Shaping a nanobody against a DNA-binding protein from Actinomycetota

The surface that concerns us lies on a DNA-binding protein from Actinomycetota. It runs across helices and onto neighbouring strands and loops, and it mixes lysines and arginines with aromatic and small polar residues. Our binder is a nanobody of 122 residues, with three variable loops, CDR1, CDR2 and CDR3, carried on a framework.

The target, possibly one domain of a larger protein: MQTEIVRSWLTYKEAEQLVGLSRTTLWKLIGSGELEHRRVGRAVRINRESLEAYMRGEPAGSGGNSNDIEG

The starting nanobody: QVQLQESGGGLVQPGGSLRLSCSASGSISSIFAMGWYRQALGKQRELVANIDDGGTIIYIDSVKGRFTISRDNAKNMVYLQMNSLKPEDTAVYFCNALVEDEDDGYDLEAYWGQGTQVTVSS

This is the structural model for those sequences.
Amino acid sequence: MQTEIVRSWLTYKEAEQLVGLSRTTLWKLIGSGELEHRRVGRAVRINRESLEAYMRGEPAGSGGNSNDIEG
Amino acid sequence: QVQLQESGGGLVQPGGSLRLSCSASGSISSIFAMGWYRQALGKQRELVANIDDGGTIIYIDSVKGRFTISRDNAKNMVYLQMNSLKPEDTAVYFCNALVEDEDDGYDLEAYWGQGTQVTVSS
């Protein structure tokens, strides 16, 4: 089996282990819309690709040639 | 497991106020966060406000300054004070709780109430 898993849906536990952010931090990022997530029944899943993009510092709002990014 | 019960919905005039309450009961190990979502006719359910067990609060922009969320951790209650209500706030409001998985202890499970209708109209 090839090892390419393009888009994983992570639990909070898996996301914390993957990137080293706290549960509270992940929760805030989901609530602000900076991380993509889904619910399946009671289960909460966090989009791995969205999380990795956030960790690279390349949010959707970064234009690349301006200093108008808000903190 | 966990049951959520909302109260406080109703019909109110524009500019009016309502206070929603939600209690959590049942087999509760620990509640990480509680909050409110809403669903207007023909739309997807959206977050309104969340509060975690440490008091960190999130609001969506459209309700900031008008809605206030608060929580009583000892009673497993969450409240939403809704002031300066507008017709666009009309929706079914759902209580939500993120509860620690009793078996895993590291994962969170989402529980939902049945919803309470808020209607803002003259």
């Amino acid at each position: 089996m090839q090892t390419e898993i393009v888009r994983s849906w992570l639990t909070y536990k898996e996301a914390e282990q993957l990137v080293g952010l706290s549960r509270t931090t992940l929760w805030k990022l989901i609530g602000s819309g900076e991380l993509e997530h889904r619910r399946v029944g009671r289960a909460v899943r966090i989009n791995r690709e969205s999380l990795e993009a956030y960790m690279r510092g390349e949010p959707a709002g970064s234009g690349g040639n301006s200093n108008d990014i808000e903190g | 497991q966990v049951q959520l019960q909302e109260s406080g919905g109703g019909l109110v005039q524009p500019g009016g106020s309502l206070r929603l309450s939600c209690s959590a009961s049942g087999s509760i190990s620990s509640i990480f966060a509680m909050g409110w979502y809403r669903q207007a006719l023909g739309k997807q359910r959206e977050l309104v406000a969340n509060i975690d067990d440490g008091g960190t609060i999130i609001y969506i922009d459209s309700v900031k300054g008008r809605f206030t969320i608060s929580r009583d951790n000892a009673k497993n209650m969450v409240y939403l004070q809704m002031n300066s209500l507008k017709p666009e706030d009309t929706a079914v409001y759902f209580c939500n709780a993120l509860v620690e998985d009793e078996d895993d202890g590291y994962d969170l499970e989402a529980y939902w109430g049945q919803g309470t209708q808020v209607t803002v109209s003259s």

Residues are numbered sequentially along each chain, not by an antibody scheme. Every structure and every effect of a sequence change here is inferred from a prediction, and nothing is measured. We compare each mutant with the working design, meaning the best sequence so far.

We begin with L108F, in CDR3. The starting nanobody has no reliable placement on the target, so we cannot say what its Leu108 touches. The L108F mutant is predicted to bind less tightly than the working design. It cannot be placed reliably either, which leaves no contacts to explain the result, and we keep the starting sequence.

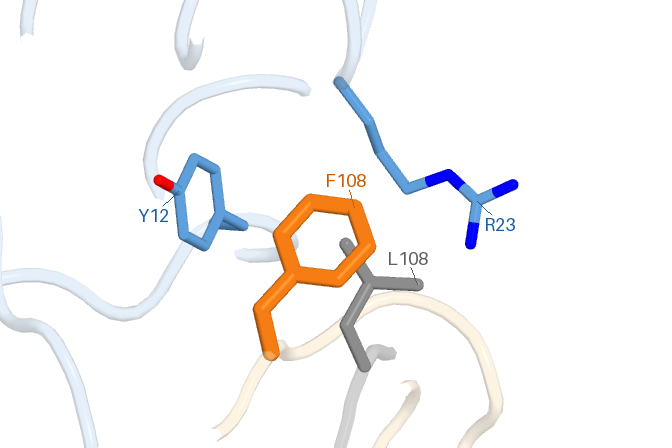
L108F beside target Tyr12 and Arg23, with the old side chain in gray, the new one in orange and target residues in blue. In every panel, a dashed line is a polar contact in that particular model; the discussion ignores those that don't recur across predictions.

Next, D52A+Y106V+A110D alters one position in CDR2 and two in CDR3, again with the old contacts unknown. In this mutant the modelled bond with the target is stronger, and it becomes the working design. Now we have a pose to read. Binder Ala52 rests on target Trp27, and binder Val106 on target Lys13. Binder Asp110 lies against target Arg39 and forms a salt bridge with it, while its backbone hydrogen-bonds to that of target Arg42. Removing a charge beside an aromatic ring and adding an acid beside an arginine both make chemical sense, but we cannot divide the credit.

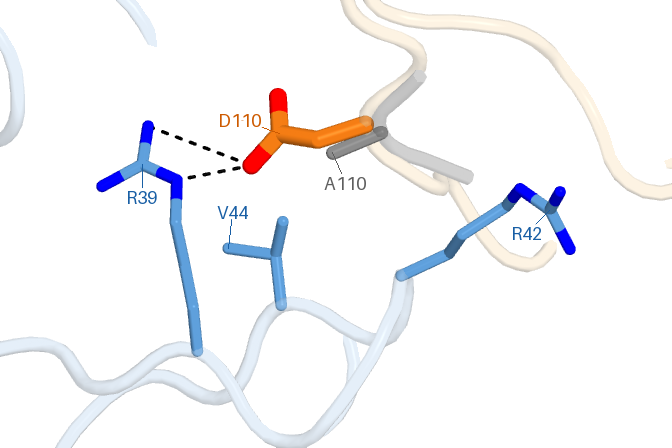
A110D with target Arg39, Arg42 and Val44.

L108D replaces a CDR3 leucine that now sits against target Tyr12 and Arg23. Once this change is made, the predicted interaction is severely undermined, and the pose becomes uncertain. An acid near arginine may look attractive, but this spot probably needs nonpolar contact with the tyrosine ring and the hydrocarbon stem of the arginine.

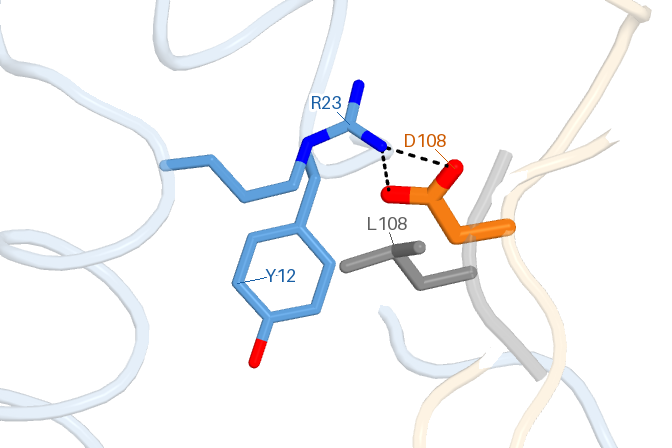
L108D with target Tyr12 and Arg23.

Consider N50R+L98N+D107N. In CDR2, Asn50 touches target Trp27. In CDR3, Leu98 grazes target Tyr12, Trp27 and Val44, while Asp107 meets target Thr11 and pairs with the charge of target Arg45. Predicted affinity worsens, and no dependable pose emerges. Adding a positive charge and removing a negative one may suit this basic surface poorly, though no single change is isolated.

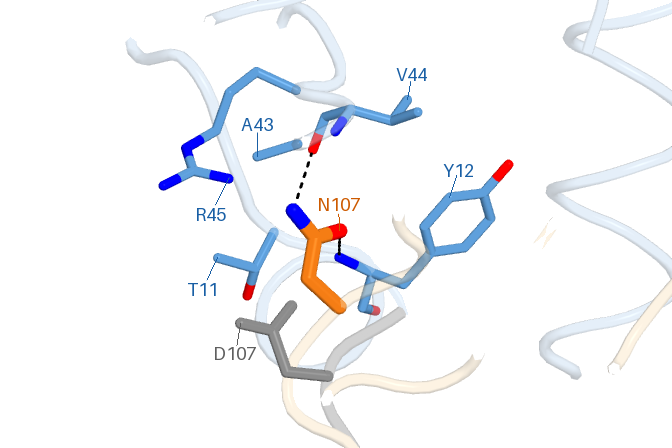
D107N with target Thr11, Tyr12, Ala43, Val44 and Arg45.

We return to L108F, this time in a design where the leucine is seen against target Tyr12 and Arg23. The computed consequence is that binding worsens, and the nanobody again lacks a settled position. Phenylalanine is hydrophobic too, so that property alone seems insufficient. Its broad, rigid ring may fit the space badly.

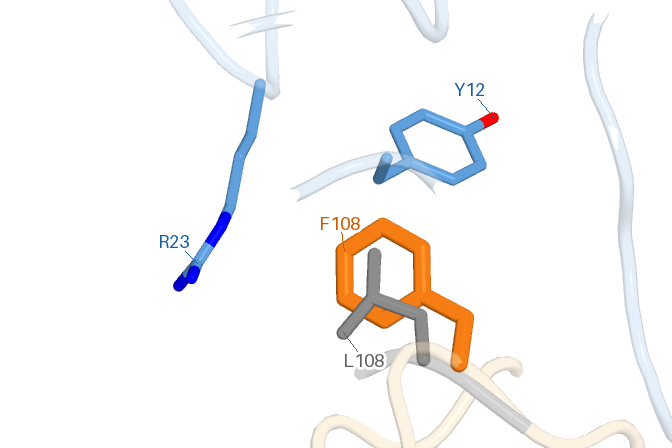
L108F shown against target Tyr12 and Arg23.

T56D changes a CDR2 threonine that leans on target Trp27 and Lys28. Introduced into the working design, it produces a predicted gain in binding, and we carry it forward. Binder Asp56 still touches target Lys28 and now forms a salt bridge with it, the likeliest source of the gain. Elsewhere, framework Trp112 comes to rest on target Arg39.

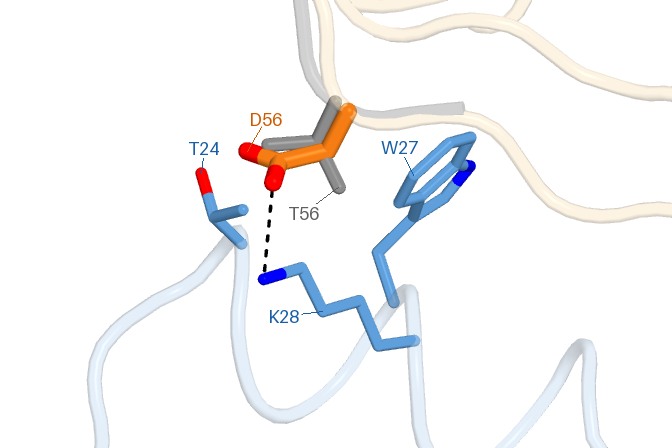
T56D with target Thr24, Trp27 and Lys28.

L108M puts methionine in place of the binder leucine against target Tyr12 and Arg23. The resulting complex is predicted to be tighter, so the change stays. Met108 keeps both neighbours and adds a backbone-to-backbone hydrogen bond with target Val44, while binder Asp107 gains a salt bridge to target Arg23. A flexible, unbranched, nonpolar side chain may let the loop settle in a way that leucine, phenylalanine and aspartate do not.

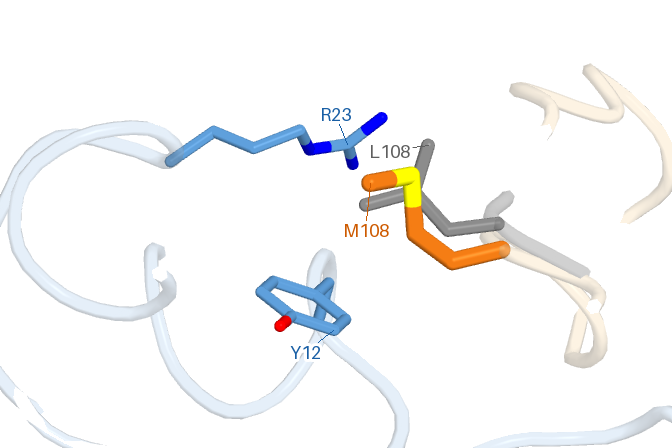
L108M with target Tyr12 and Arg23.

G105D gives a side chain to a CDR3 glycine whose backbone hydrogen-bonds to target Arg45. In this mutant the computed bond with the target is stronger, and we adopt it. Asp105 makes the same backbone contact, so look at its neighbours. Binder Asp104 now lies against target Lys13, the backbone of binder Val106 bonds to target Arg45, and binder Asp107 touches target Thr11. Replacing glycine may steady the loop, and the extra negative charge may suit the basic surroundings.

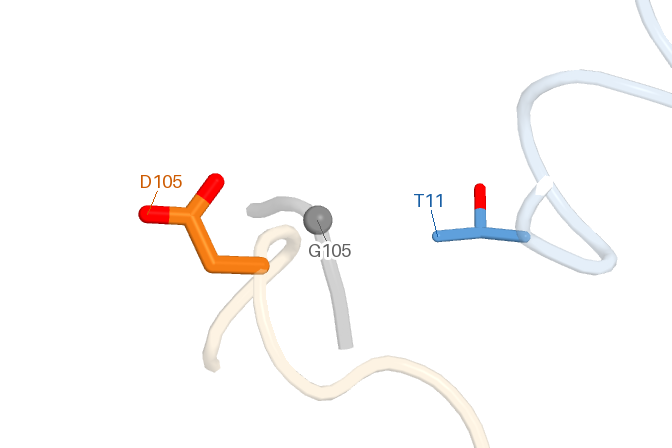
G105D with target Thr11.

V106Y restores the original tyrosine where the binder's valine offers its backbone to target Arg45. With this change, the modelled interaction is greatly weakened. Tyr106 lies against target Lys13 and bonds to it backbone to backbone, and binder Asp107 gains a salt bridge to target Arg45. However, binder Asp104 loses its hold on that lysine, and binder positions 105 and 106 lose their backbone bonds to that arginine. The large ring seems to rearrange the loop at a cost its new contacts cannot repay.

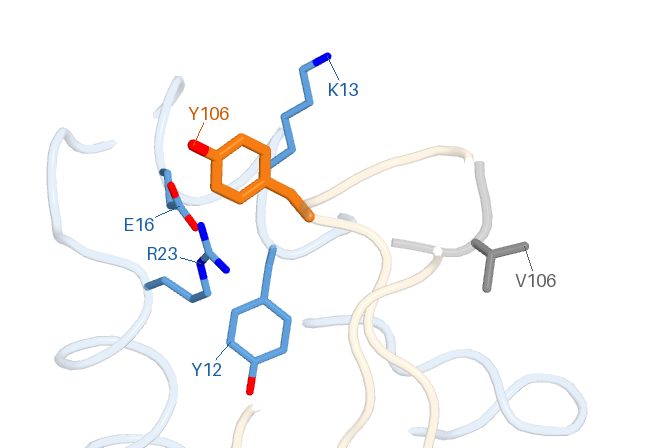
V106Y with target Tyr12, Lys13, Glu16 and Arg23, the old binder superimposed on the new pose.

D56V replaces the CDR2 aspartate that touches target Thr24 and forms a salt bridge with target Lys28. Expected affinity for the target falls. Val56 contacts target Trp27 and Lys28 but cannot pair with a charge, which probably accounts for the loss. Framework Tyr37 also gives up a hydrogen bond to target Arg39.

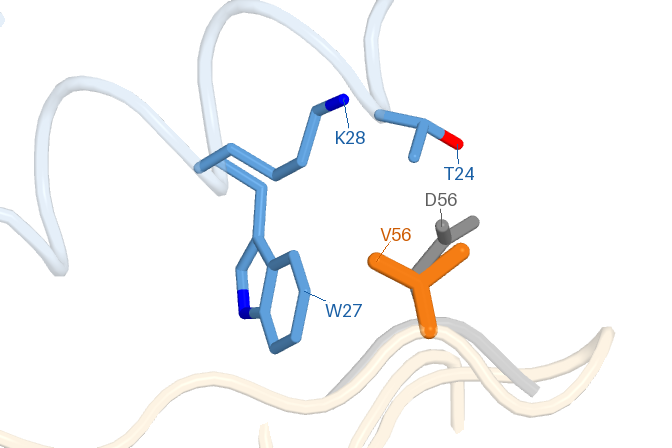
D56V with target Thr24, Trp27 and Lys28.

Now take I58Y+D107E+Y111H. In CDR2, Ile58 covers target Trp27 and Gly31. In CDR3, Tyr111 rests on target Arg42, while Asp107 touches target Thr11 and Tyr12, hydrogen-bonds to the target backbone at Tyr12 and Lys13, and pairs with target Arg23. The predicted consequence is much worse binding, with no trustworthy pose. Glutamate may be too long to reproduce the aspartate's contacts, but either of the other changes could be responsible.

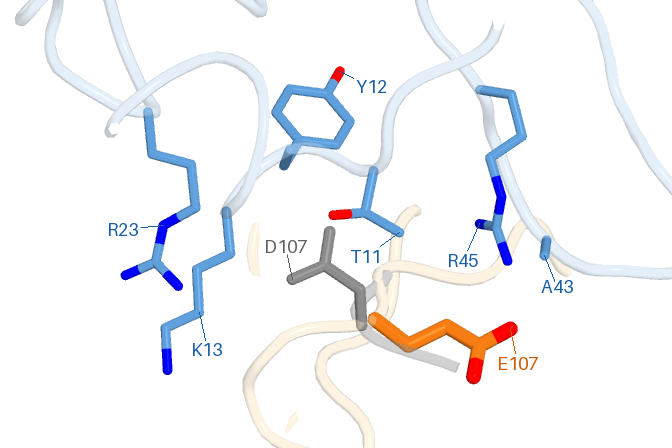
D107E with target Thr11, Tyr12, Lys13, Arg23, Ala43 and Arg45.

D56Y sets an aromatic ring where the binder's aspartate meets target Thr24 and Lys28. In the working design, it produces a computed loss in binding. Tyr56 still lies against the lysine, but that contact apparently cannot substitute for the salt bridge.

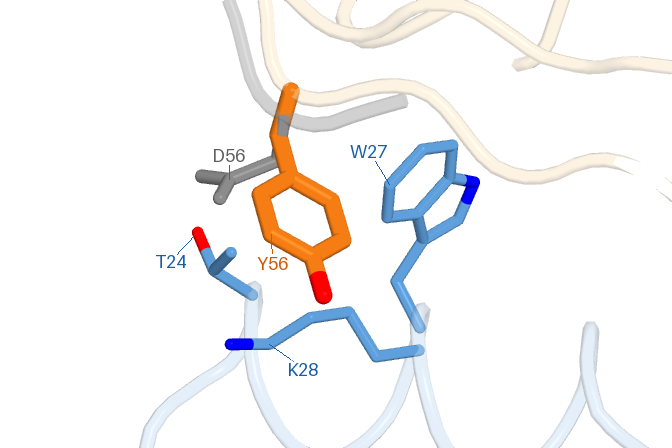
D56Y with target Thr24, Trp27 and Lys28.

D56N exchanges the same aspartate, beside target Thr24 and Lys28, for its neutral amide. This mutant is predicted to bind less tightly than the working design. Asn56 touches target Trp27 and Lys28 without a salt bridge, and binder Glu109 loses its own bridge to target Arg42. Because asparagine is so close to aspartate in size, this is our cleanest evidence that charge matters here.

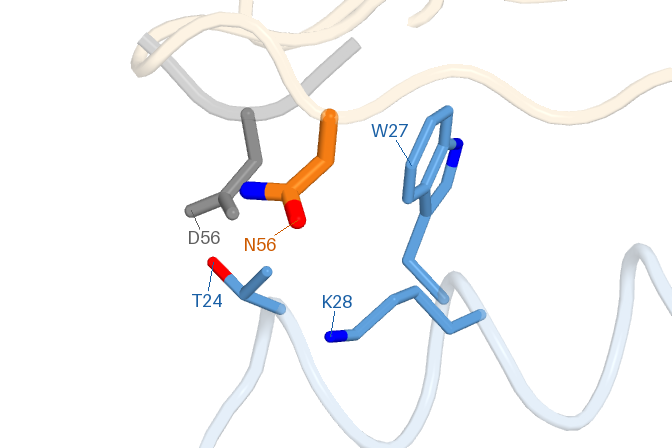
D56N with target Thr24, Trp27 and Lys28.

F32Y+D104S+D105P spans two loops. Phe32 in CDR1 sits against target Arg23, Thr24 and Trp27. In CDR3, Asp104 pairs with target Lys13, and the backbone of Asp105 bonds to target Arg45. In this mutant the modelled bond with the target is far weaker. Tyr32 stays on target Arg23 and Trp27 and hydrogen-bonds to target Thr24, but Ser104 and Pro105 find no lasting partner. Binder Val106 also loses its bond to target Arg45, and binder Glu109 its bridge to target Arg42. The damage appears to lie in CDR3, although we cannot judge F32Y alone.

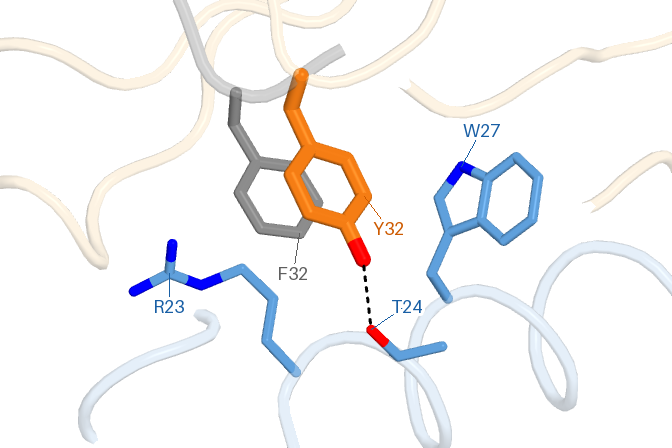
F32Y with target Arg23, Thr24 and Trp27.

In D56L+D105S+Y111K, the old residues supply, in order, the salt bridge to target Lys28, a backbone bond to target Arg45 and contact with target Arg42. Once these changes are made, the predicted interaction is badly undermined. Leu56 only brushes target Thr24, Trp27 and Lys28, Ser105 keeps the backbone bond, and Lys111 brings a positive charge close to target Arg42. Binder Asp104 and Trp112 lose packing as well. Lost attraction and added repulsion plausibly act together.

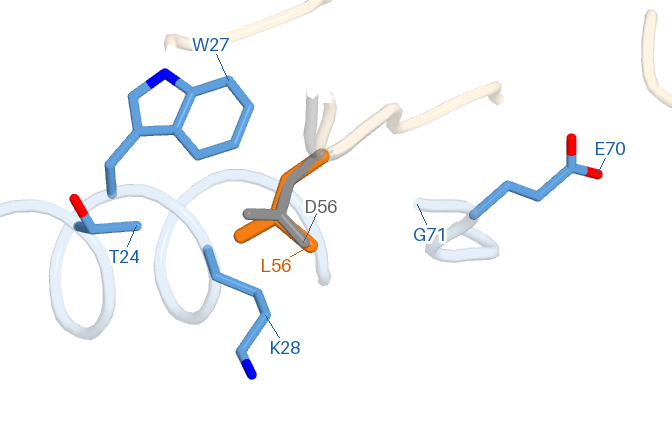
D56L with target Thr24, Trp27, Lys28, Glu70 and Gly71, the old binder superimposed on the new pose.

I58F+D105E+D107G alters the isoleucine over target Trp27 and Gly31, the aspartate whose backbone meets target Arg45, and the aspartate that links target Thr11, Tyr12, Lys13 and Arg23. Computed affinity declines. Binder Phe58 touches target Gly31 and Ser32 but no longer the tryptophan, Glu105 retains the backbone bond, and Gly107 makes no consistent contact. Losing the Asp107 side chain is a reasonable suspect, but its effect is not isolated.

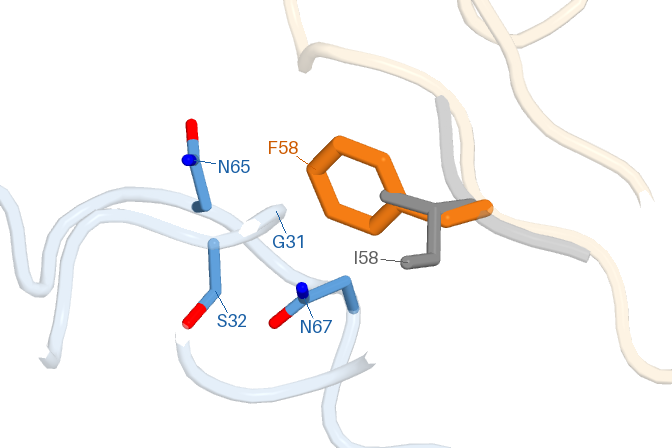
I58F with target Gly31, Ser32, Asn65 and Asn67, the old binder superimposed on the new pose.

V106W puts tryptophan in place of the CDR3 valine whose backbone bonds to target Arg45. The expected consequence is that binding worsens sharply. Trp106 lies on target Arg23, and binder Asp107 gains a bridge to target Arg45. As with tyrosine, binder Asp104 lets go of target Lys13, and the loop's backbone bonds to target Arg45 disappear. The repeated pattern suggests that this loop arrangement cannot accommodate a bulky ring here.

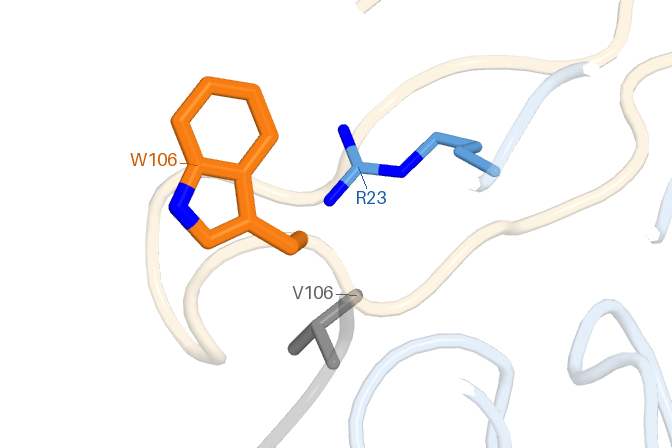
V106W with target Arg23, the old binder superimposed on the new pose.

N50S+D101S changes CDR2 Asn50, which touches target Trp27, and CDR3 Asp101, which has no regular partner on the target. Introduced into the working design, the pair produces a predicted gain in binding, and we keep both. Ser50 stays against the tryptophan and Ser101 remains unengaged. Binder Asp104 stops packing against target Lys13, though their salt bridge survives, and binder Asp107 loses its bond to that lysine's backbone. These contacts do not explain the gain.

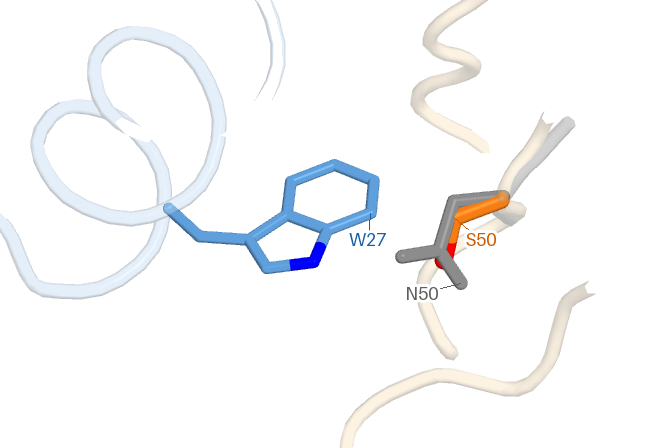
N50S with target Trp27.

The best design overall therefore carries N50S+D52A+T56D+D101S+G105D+Y106V+L108M+A110D. It is predicted to bind far better than the starting nanobody, and its interface is modelled with confidence.

Its sequence: QVQLQESGGGLVQPGGSLRLSCSASGSISSIFAMGWYRQALGKQRELVASIADGGDIIYIDSVKGRFTISRDNAKNMVYLQMNSLKPEDTAVYFCNALVESEDDDVDMEDYWGQGTQVTVSS

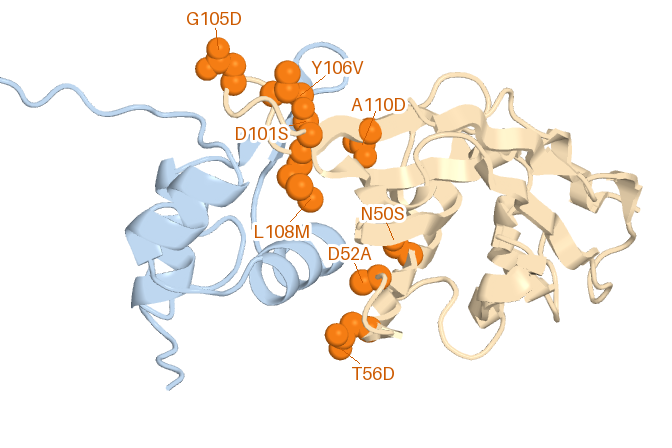
The final complex, with the target in pale blue, the binder in pale orange and the side chains that differ from the start as orange spheres.

What, then, does this target want? The predictions favor acids placed opposite its basic residues. Binder Asp56, Asp104, Glu109 and Asp110 meet target Lys28, Lys13, Arg42 and Arg39 respectively, and binder Glu100 and Asp107 share target Arg23. Position 56 has the firmest support, since aspartate outperforms threonine, valine, tyrosine and asparagine in single changes. Around target Trp27, the favored binder combines small residues, Ala33, Ser50 and Ala52, with the larger hydrophobic Phe32 and Ile58. Binder Tyr111 covers target Arg42, and the framework contributes Tyr37 and Trp112 at target Arg39 and Leu47 at target Gly31.

The predictions also favor a CDR3 whose backbone can hydrogen-bond to target Arg42, Val44 and Arg45, with aspartate at binder position 105, a compact valine at 106 and a flexible methionine at 108. They argue against large rings at 106, phenylalanine or aspartate at 108, and neutral residues at 56. More tentatively, because those changes come in groups, they discourage replacing binder Asp104 or Asp107, or setting a positive charge beside the target's arginines.